Interviewer: The target is a PqqD family protein from Chromatiales: MCMPLSPSTLLQLHTDIRQTRVSDEGIILRQEDGEILVVNEVAIRFVELIDGNRNLDELTDILLQEYKVDRSTLADDLAEYASELISHNVLSITAS

The starting antibody Fv is: VH: EVQLVESGGGLVKPGGSLKLSCAASGFSFGIYDMSWVRQTPEKRLEWVAMIRAGSGNTYYPDSVKGRFTISRDNAKNTLYLQMSSLRSEDTAMYYCARIYQSSRFDYWGQGTLVTVSS VL: DIQMTQSPASQSASLGESVTITCLASQTIYSILAWYQQKPGKSPQLLIYAASYLADGVPSRFSGSGSGTKFSFKISSLQAEDFVSYYCQQGFLSKYTFGGGTKLEIK

Here is the predicted structure of the unmutated complex.
């Protein structure tokens, strides 16, 4: 059973993750096994904003200032981005 | 409920022009890279154009570069493909597709047929 | 350009059997490889991404494996609806190329 991420979910990057921009996309490296993930420009910006102190609502509000999209659909899309990155061991949910 | 609906296909003579449209709904169109992918009568799938969400940069394979132009109107949730100098080998079903994380096409429209014949 | 060589071009099999389709990339694409199913008269549908991850709603009888240049796609316990066409696709560095496709036919 998969539970959807709530807007109050706090996220952080795993410590072995490195990310960088290459041209107009993002590269995420898991250093432990060398796996490379490619993400688009919006997703790498989302990852750059994750500092351990922001929840999904706060991340959504920041990206709303940068992209002209509907808030409710953006919140859903960002929750989906986060869920995929958690499944790849790039992000984790921060306990209280 | 992601939907992509193509239109604008038809019969055109070699050397002619045609503009395809794709109406998008059910997702944040402005944060996704978008693409046109065609399927030839021989059933080969060929990527023909991509446009970035953020930068708006466009990319094309050599086979269509200089003849095709992809564009988007984020306010209207619409993707376009302007085709010019059409050749018989451009005959194909043209699909609008959403790119997920720069790597795959996770949603496709039903396609619009372009036939280039003398 | 990265060339994708997909084999076989066609394959016959019976209900309940397993089949394996392969794709070879002309250079490393790491794991940036997707598999699609296409039913007659329909657009392609994503089945597998990142070489081995199932897209939402895809039955577990579909699986993928591989990295680098060699990739495999397997259907276990074939169902009647699986006798359609399949394509691989690489997406490394904003270039997209497809394999030539495999038509799966009932024996």

Designer: Every structure and binding outcome here is predicted by computation, and none is measured in an experiment.

Interviewer: Numbering each chain sequentially, the first candidate is heavy-chain G30A, in CDR-H1. The glycine only grazes target Tyr67 and Val69. What does alanine do?

Designer: Computed binding goes up, and the substitution is kept. Alanine lightly brushes target Tyr67, Lys68 and Val69, while heavy-chain Ser28 loses a hydrogen bond to the target Thr73 backbone. These contacts don't explain the gain, though alanine may steady the binder's loop.

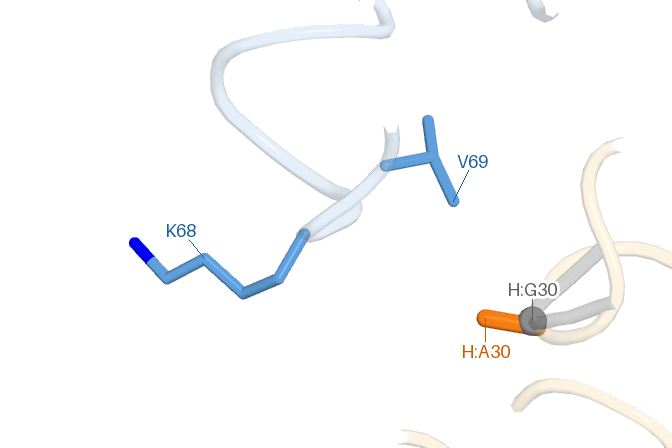
Heavy-chain G30A near target Lys68 and Val69, with the old residue gray, the new one orange and target residues blue. In every panel, a dashed line is a polar contact in that particular model; the text follows the consensus of the predictions, so the two can differ.

Interviewer: What about heavy-chain A30M+R104S? That alanine has only light contacts, while Arg104, in CDR-H3, forms a salt bridge with target Glu84.

Designer: This is a far poorer predicted binder, so both are dropped. Methionine lies against target Tyr67, Lys68 and Val69, but the salt bridge disappears and heavy-chain Ile31 loses contact with target Leu74 and Tyr81. Either the missing charge or the added bulk could be responsible.

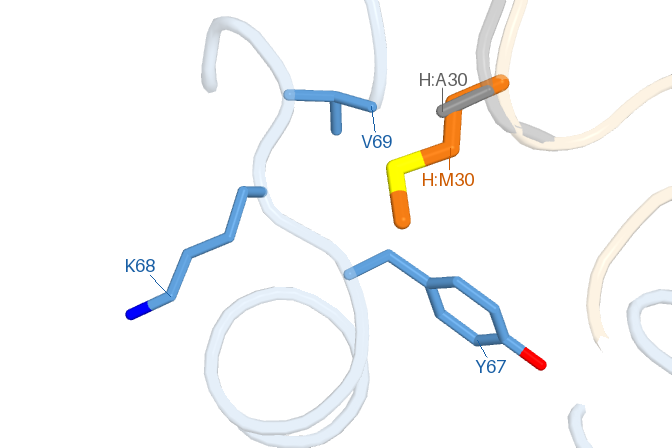
Heavy-chain A30M beside target Tyr67, Lys68 and Val69.

Interviewer: Next is heavy-chain Y59F+Q101K. Tyr59, in CDR-H2, hydrogen-bonds to target Asp24. Gln101, in CDR-H3, touches target Val39 and bonds to the Asn40 backbone.

Designer: The modelled interface deteriorates sharply, and neither is kept. Phenylalanine loses target Asp24. Lysine has a backbone bond with target Asn40 and rests against Ala43 and Tyr81. Placing a charge in those largely nonpolar surroundings may be costly, although the pair doesn't isolate that effect.

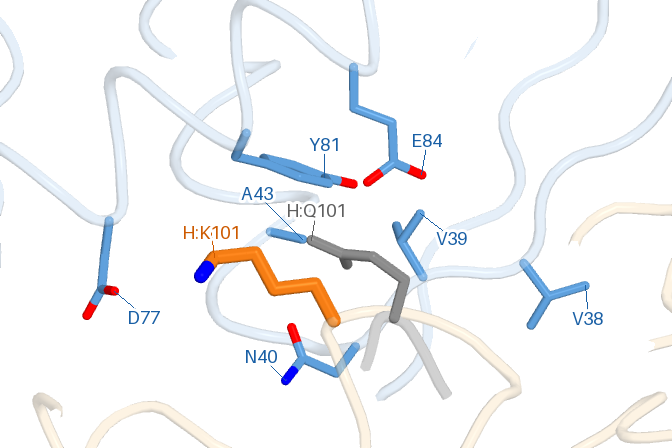
Heavy-chain Q101K among target Val39, Asn40, Ala43 and Tyr81.

Interviewer: How does heavy-chain S102N + light-chain S94G fare? Heavy-chain Ser102 skims target Glu25 and Val38 through Asn40, and light-chain Ser94 hydrogen-bonds to that glutamate.

Designer: It is predicted to bind better and becomes the best design so far. The asparagine settles against target Leu37 and hydrogen-bonds to the Val38 backbone through both its own backbone and its side chain. Glycine gives up the bond to target Glu25. Fastening CDR-H3 to a target strand plausibly outweighs that loss, but neither substitution is seen alone.

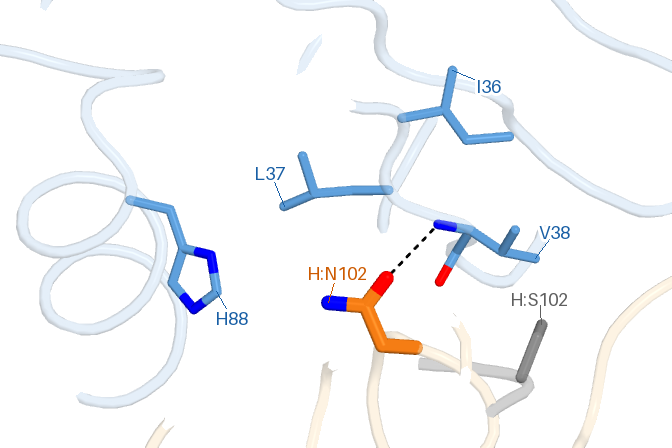
Heavy-chain S102N near target Leu37 and Val38, with the old binder overlaid on the new pose.

Interviewer: Just beside that is heavy-chain Y100N+Q101I. The tyrosine leans on target Tyr81, and the glutamine on target Val39. What happens?

Designer: The modelled interface improves, and both are carried forward. Asparagine hardly reaches target Tyr81, but isoleucine nestles among target Val39, Tyr81, Glu84 and Leu85. Light-chain Tyr49 also gains a hydrogen bond to target Glu84, while heavy-chain Tyr32 loses its bond to target Asp77. This mostly hydrophobic patch between strand and helix probably suits isoleucine better than glutamine or lysine, though the credit belongs to the pair.

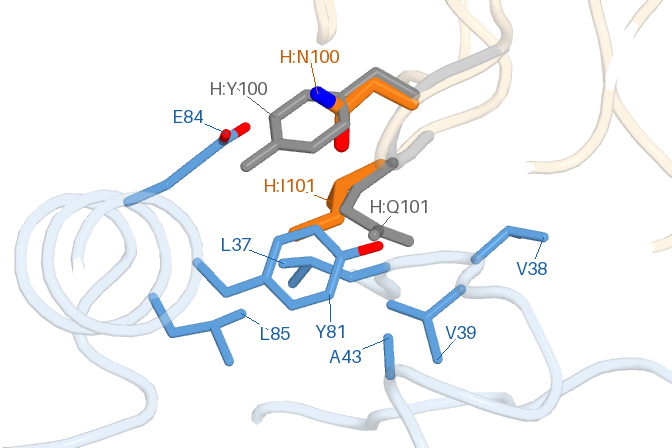
Heavy-chain Y100N+Q101I with target Val39, Tyr81, Glu84 and Leu85.

Interviewer: Light-chain Y49S replaces that framework tyrosine, which both touches and hydrogen-bonds to target Glu84. Does it matter?

Designer: Computed binding is about the same, and tyrosine stays. Serine scarcely reaches the glutamate, which suggests that the tyrosine's contacts add little overall.

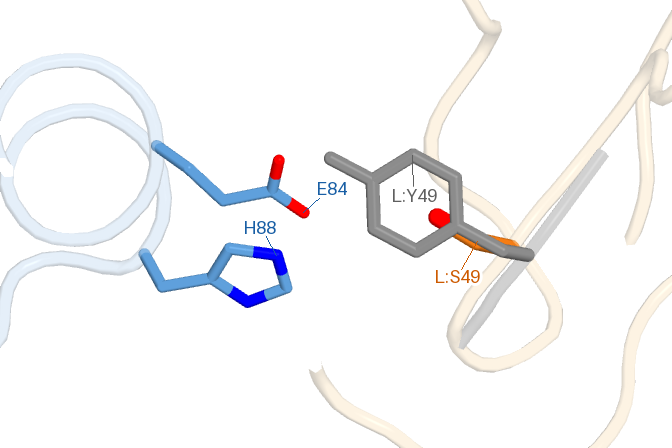
Light-chain Y49S near target Glu84 and His88.

Interviewer: And heavy-chain Y59M, where tyrosine sits against target Asp24 and hydrogen-bonds to it?

Designer: Predicted binding holds level, so the best design so far stands. Methionine makes no lasting target contact. The tyrosine therefore looks dispensable, which points toward lysine as the likelier problem in heavy-chain Y59F+Q101K.

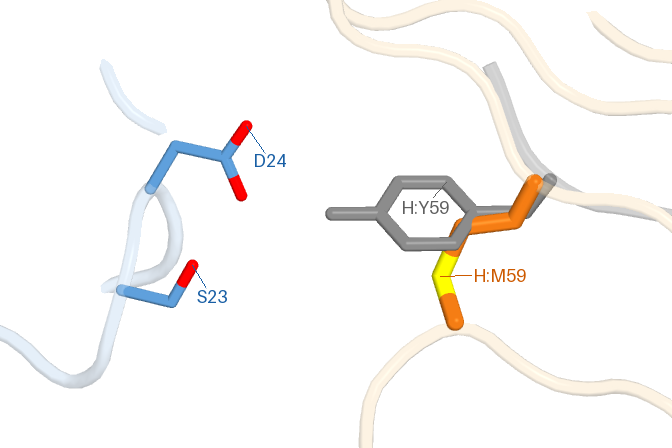
Heavy-chain Y59M near target Ser23 and Asp24.

Interviewer: Consider heavy-chain S28W+R52N. Ser28, in CDR-H1, touches target Val69 and hydrogen-bonds to Asp77 and the Leu74 backbone. Arg52, in CDR-H2, forms salt bridges with target Asp24 and Glu25.

Designer: Computed binding goes down steeply, and the pair is discarded. Tryptophan spreads across target Tyr67, Val69, Thr73 and Leu74, but serine's side-chain bonds vanish and heavy-chain Ile31 loses some packing. Asparagine still touches target Asp24 but cannot form salt bridges. The added surface apparently fails to repay these losses, whose separate costs are unknown.

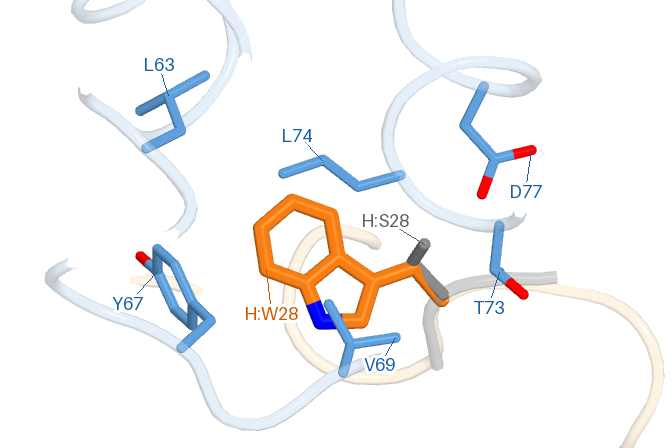
Heavy-chain S28W among target Tyr67, Val69, Thr73, Leu74 and Asp77.

Interviewer: What of heavy-chain S28D + light-chain Y30E? The serine has those same hydrogen bonds, and the tyrosine, in CDR-L1, rests on target Ile36.

Designer: That candidate is predicted to bind far worse and is set aside. Aspartate keeps a bond to the target Leu74 backbone but puts a negative charge beside Asp77, making repulsion a likely cause. Glutamate still touches target Ile36, though it may be a poorer partner for that hydrophobic side chain.

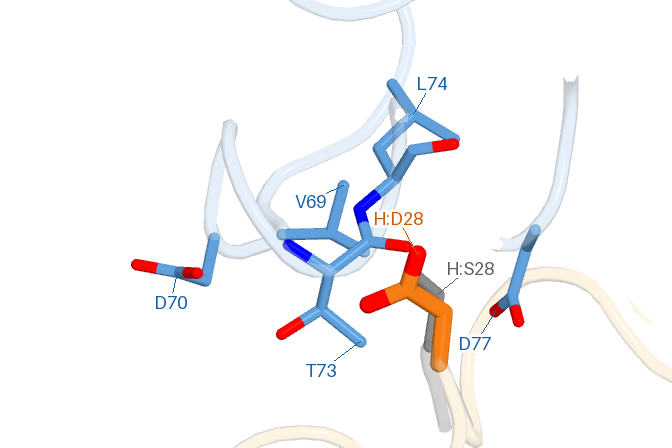
Heavy-chain S28D beside target Val69, Thr73, Leu74 and Asp77.

Interviewer: Heavy-chain A30S+R104K returns to the alanine near target Lys68 and Val69, and the arginine paired with target Glu84. What is the result?

Designer: There is no real change in computed binding, and neither is adopted. Serine remains in light contact with the target loop, and lysine preserves the salt bridge. A small residue at the first site and a positive charge at the second seem to suffice.

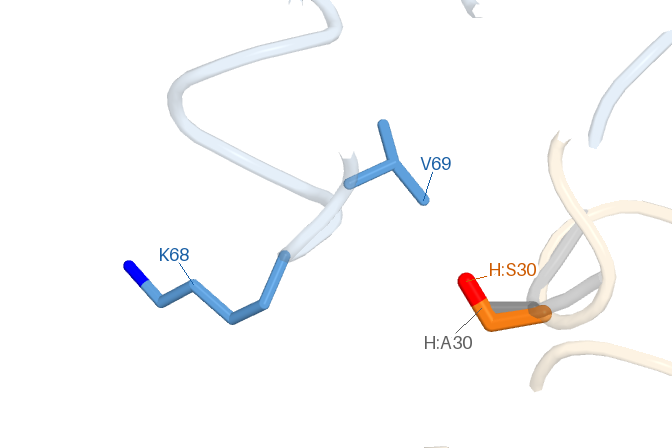
Heavy-chain A30S near target Lys68 and Val69.

Interviewer: Now heavy-chain I31A. The isoleucine fits against target Val42, Tyr67 and Leu74, and its backbone bonds to target Asn40.

Designer: This is predicted to weaken binding, so isoleucine stays. Alanine retains the backbone bond and the contact with target Val42, but falls short of Tyr67 and Leu74. Heavy-chain Tyr32 also parts from target Tyr81. The larger side chain probably fills a hydrophobic space that alanine leaves open.

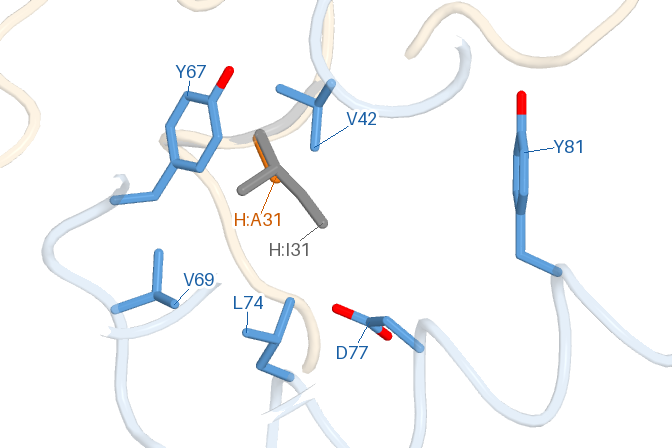
Heavy-chain I31A among target Val42, Tyr67, Leu74 and Tyr81.

Interviewer: What does heavy-chain S103V do? This CDR-H3 serine only brushes target Val38.

Designer: The candidate is predicted to bind about equally well, and serine is retained. Valine does make closer contact with target Val38, so an added hydrophobic contact need not bring a gain.

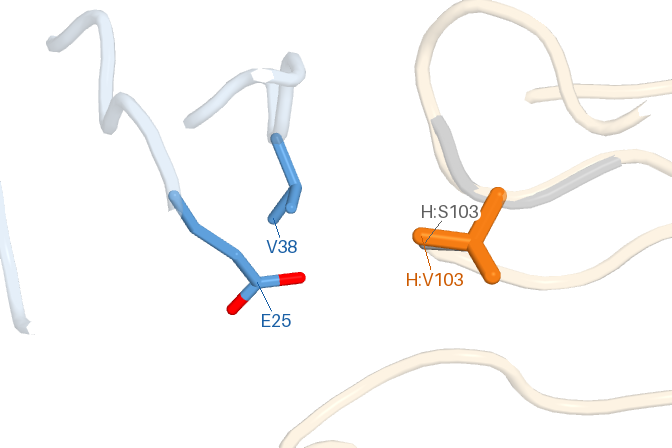
Heavy-chain S103V near target Glu25 and Val38.

Interviewer: And heavy-chain A30Y, at the alanine that skims target Tyr67, Lys68 and Val69?

Designer: It is a poorer predicted binder, so alanine remains. Tyrosine lies along target Lys68 and Val69 and bonds to the Lys68 backbone. However, heavy-chain Ser28 loses contact with target Val69, and heavy-chain Ile31 with target Tyr67. Bulk here may unsettle the neighbours, which would also fit the methionine candidate and the tolerance of serine.

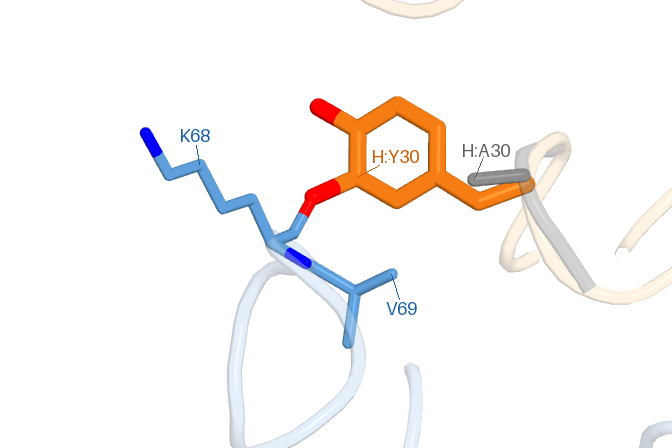
Heavy-chain A30Y beside target Lys68 and Val69.

Interviewer: Heavy-chain G26E changes a CDR-H1 glycine in faint contact with target Thr73. How does it compare with the best design so far?

Designer: The two are about even in computed binding, and glycine stays. Glutamate's contact is just as faint, so the position is probably too peripheral to matter much.

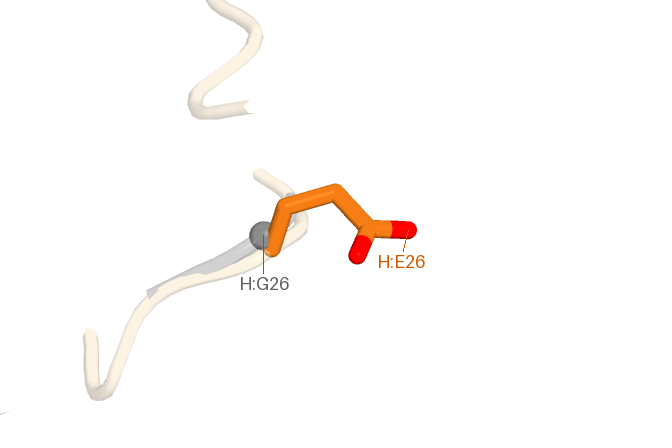
Heavy-chain G26E, with no target residue close enough to be drawn.

Interviewer: What happens with heavy-chain R104W, at the arginine that forms a salt bridge with target Glu84?

Designer: Computed binding goes down a long way, and arginine is kept. Tryptophan hardly engages the glutamate. Some contacts appear elsewhere, but heavy-chain Ile101 loses target Val39 and heavy-chain Asn102 loses target Leu37. Together with the serine and lysine candidates, this suggests that positive charge matters here, perhaps also for holding CDR-H3 in place.

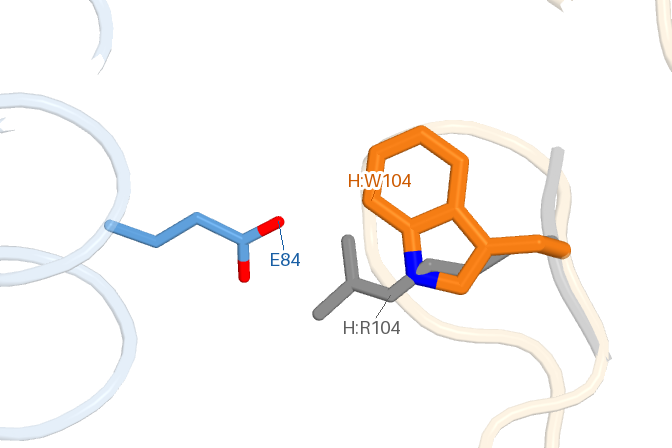
Heavy-chain R104W near target Glu84.

Interviewer: Take heavy-chain Y59R + light-chain F92L. The tyrosine hydrogen-bonds to target Asp24, and the phenylalanine, in CDR-L3, grazes target Ile36.

Designer: The modelled interface is about as good as before, and neither is taken up. Arginine forms a salt bridge with target Asp24, leucine has no stable contact, and light-chain Asp56 ends up near the like-charged target Glu80. These effects may cancel, or heavy-chain position 59 may simply matter little, as methionine suggests.

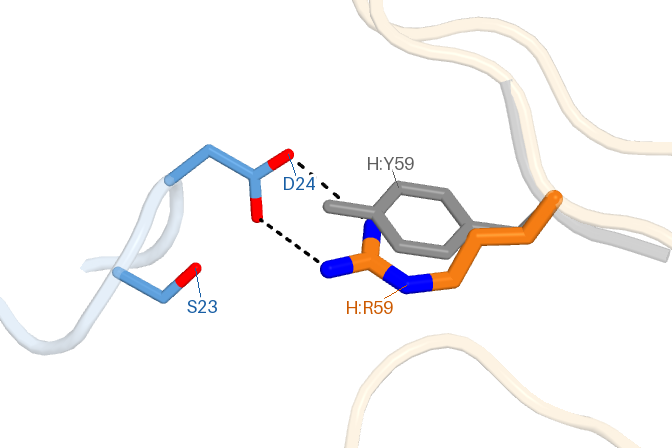
Heavy-chain Y59R near target Ser23 and Asp24.

Interviewer: How about heavy-chain S28N alone, at the serine bonded to target Asp77 and the Leu74 backbone?

Designer: It is predicted to bind worse, so serine stays. Asparagine touches target Val69 and Thr73 but loses those hydrogen bonds, and heavy-chain Ile31 slips off target Leu74. Serine's short hydroxyl seems well placed at this end of the target helix: tryptophan, aspartate and asparagine all lack its side-chain bond to target Asp77.

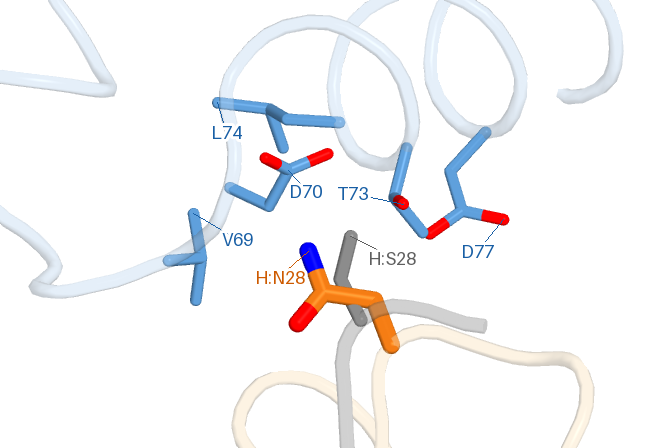
Heavy-chain S28N beside target Val69, Thr73, Leu74 and Asp77.

Interviewer: And light-chain F92H, where phenylalanine just reaches target Ile36?

Designer: Predicted binding is essentially unchanged, and phenylalanine remains. Like leucine, histidine has no persistent target contact, so this position appears to contribute little.

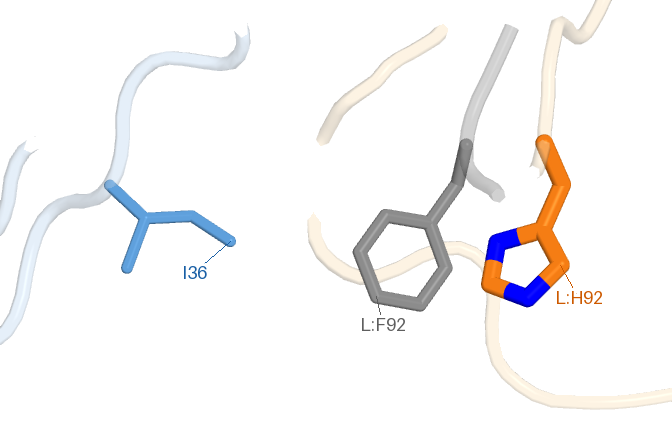
Light-chain F92H near target Ile36.

Interviewer: Which design is best overall?

Designer: The one carrying heavy-chain G30A+Y100N+Q101I+S102N and light-chain S94G. It is predicted to bind far better than the start, and its interface is modelled with confidence. Its sequence is: VH: EVQLVESGGGLVKPGGSLKLSCAASGFSFAIYDMSWVRQTPEKRLEWVAMIRAGSGNTYYPDSVKGRFTISRDNAKNTLYLQMSSLRSEDTAMYYCARININSRFDYWGQGTLVTVSS VL: DIQMTQSPASQSASLGESVTITCLASQTIYSILAWYQQKPGKSPQLLIYAASYLADGVPSRFSGSGSGTKFSFKISSLQAEDFVSYYCQQGFLGKYTFGGGTKLEIK

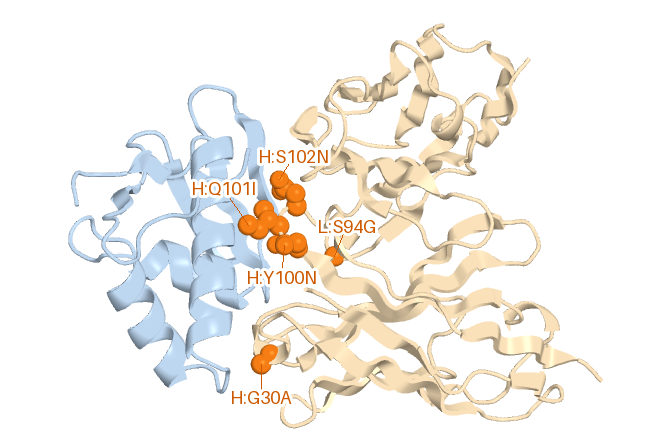
The whole final complex, with the target pale blue, the binder pale orange and side chains that differ from the start as orange spheres.

Interviewer: What does this target want from a binder?

Designer: The predictions favor an interface carried mainly by the heavy chain. In CDR-H1, they favor serine at 28 to hydrogen-bond with target Asp77 and the Leu74 backbone, a small side chain at 30, and a hydrophobic one of isoleucine's size at 31, against target Val42, Tyr67 and Leu74.

In CDR-H3, they favor isoleucine at 101 among target Val39, Tyr81 and Leu85, asparagine at 102 along the target Val38 backbone, and arginine or lysine at 104 facing target Glu84. Heavy-chain Arg52 also looks worth keeping opposite target Asp24 and Glu25. The evidence for heavy-chain 52, 101 and 102 comes only from paired substitutions.

Heavy-chain 26, 59 and 103 and light-chain 49 and 92 each accept a substitution with little predicted effect. The things to avoid, on the heavy chain, are bulk at 28 or 30, a shortened side chain at 31, loss of the positive charge at 104, and probably an acid at 28 or a charge at 101. Across these candidates, the predictions favor preserving those anchors over adding contacts at their expense.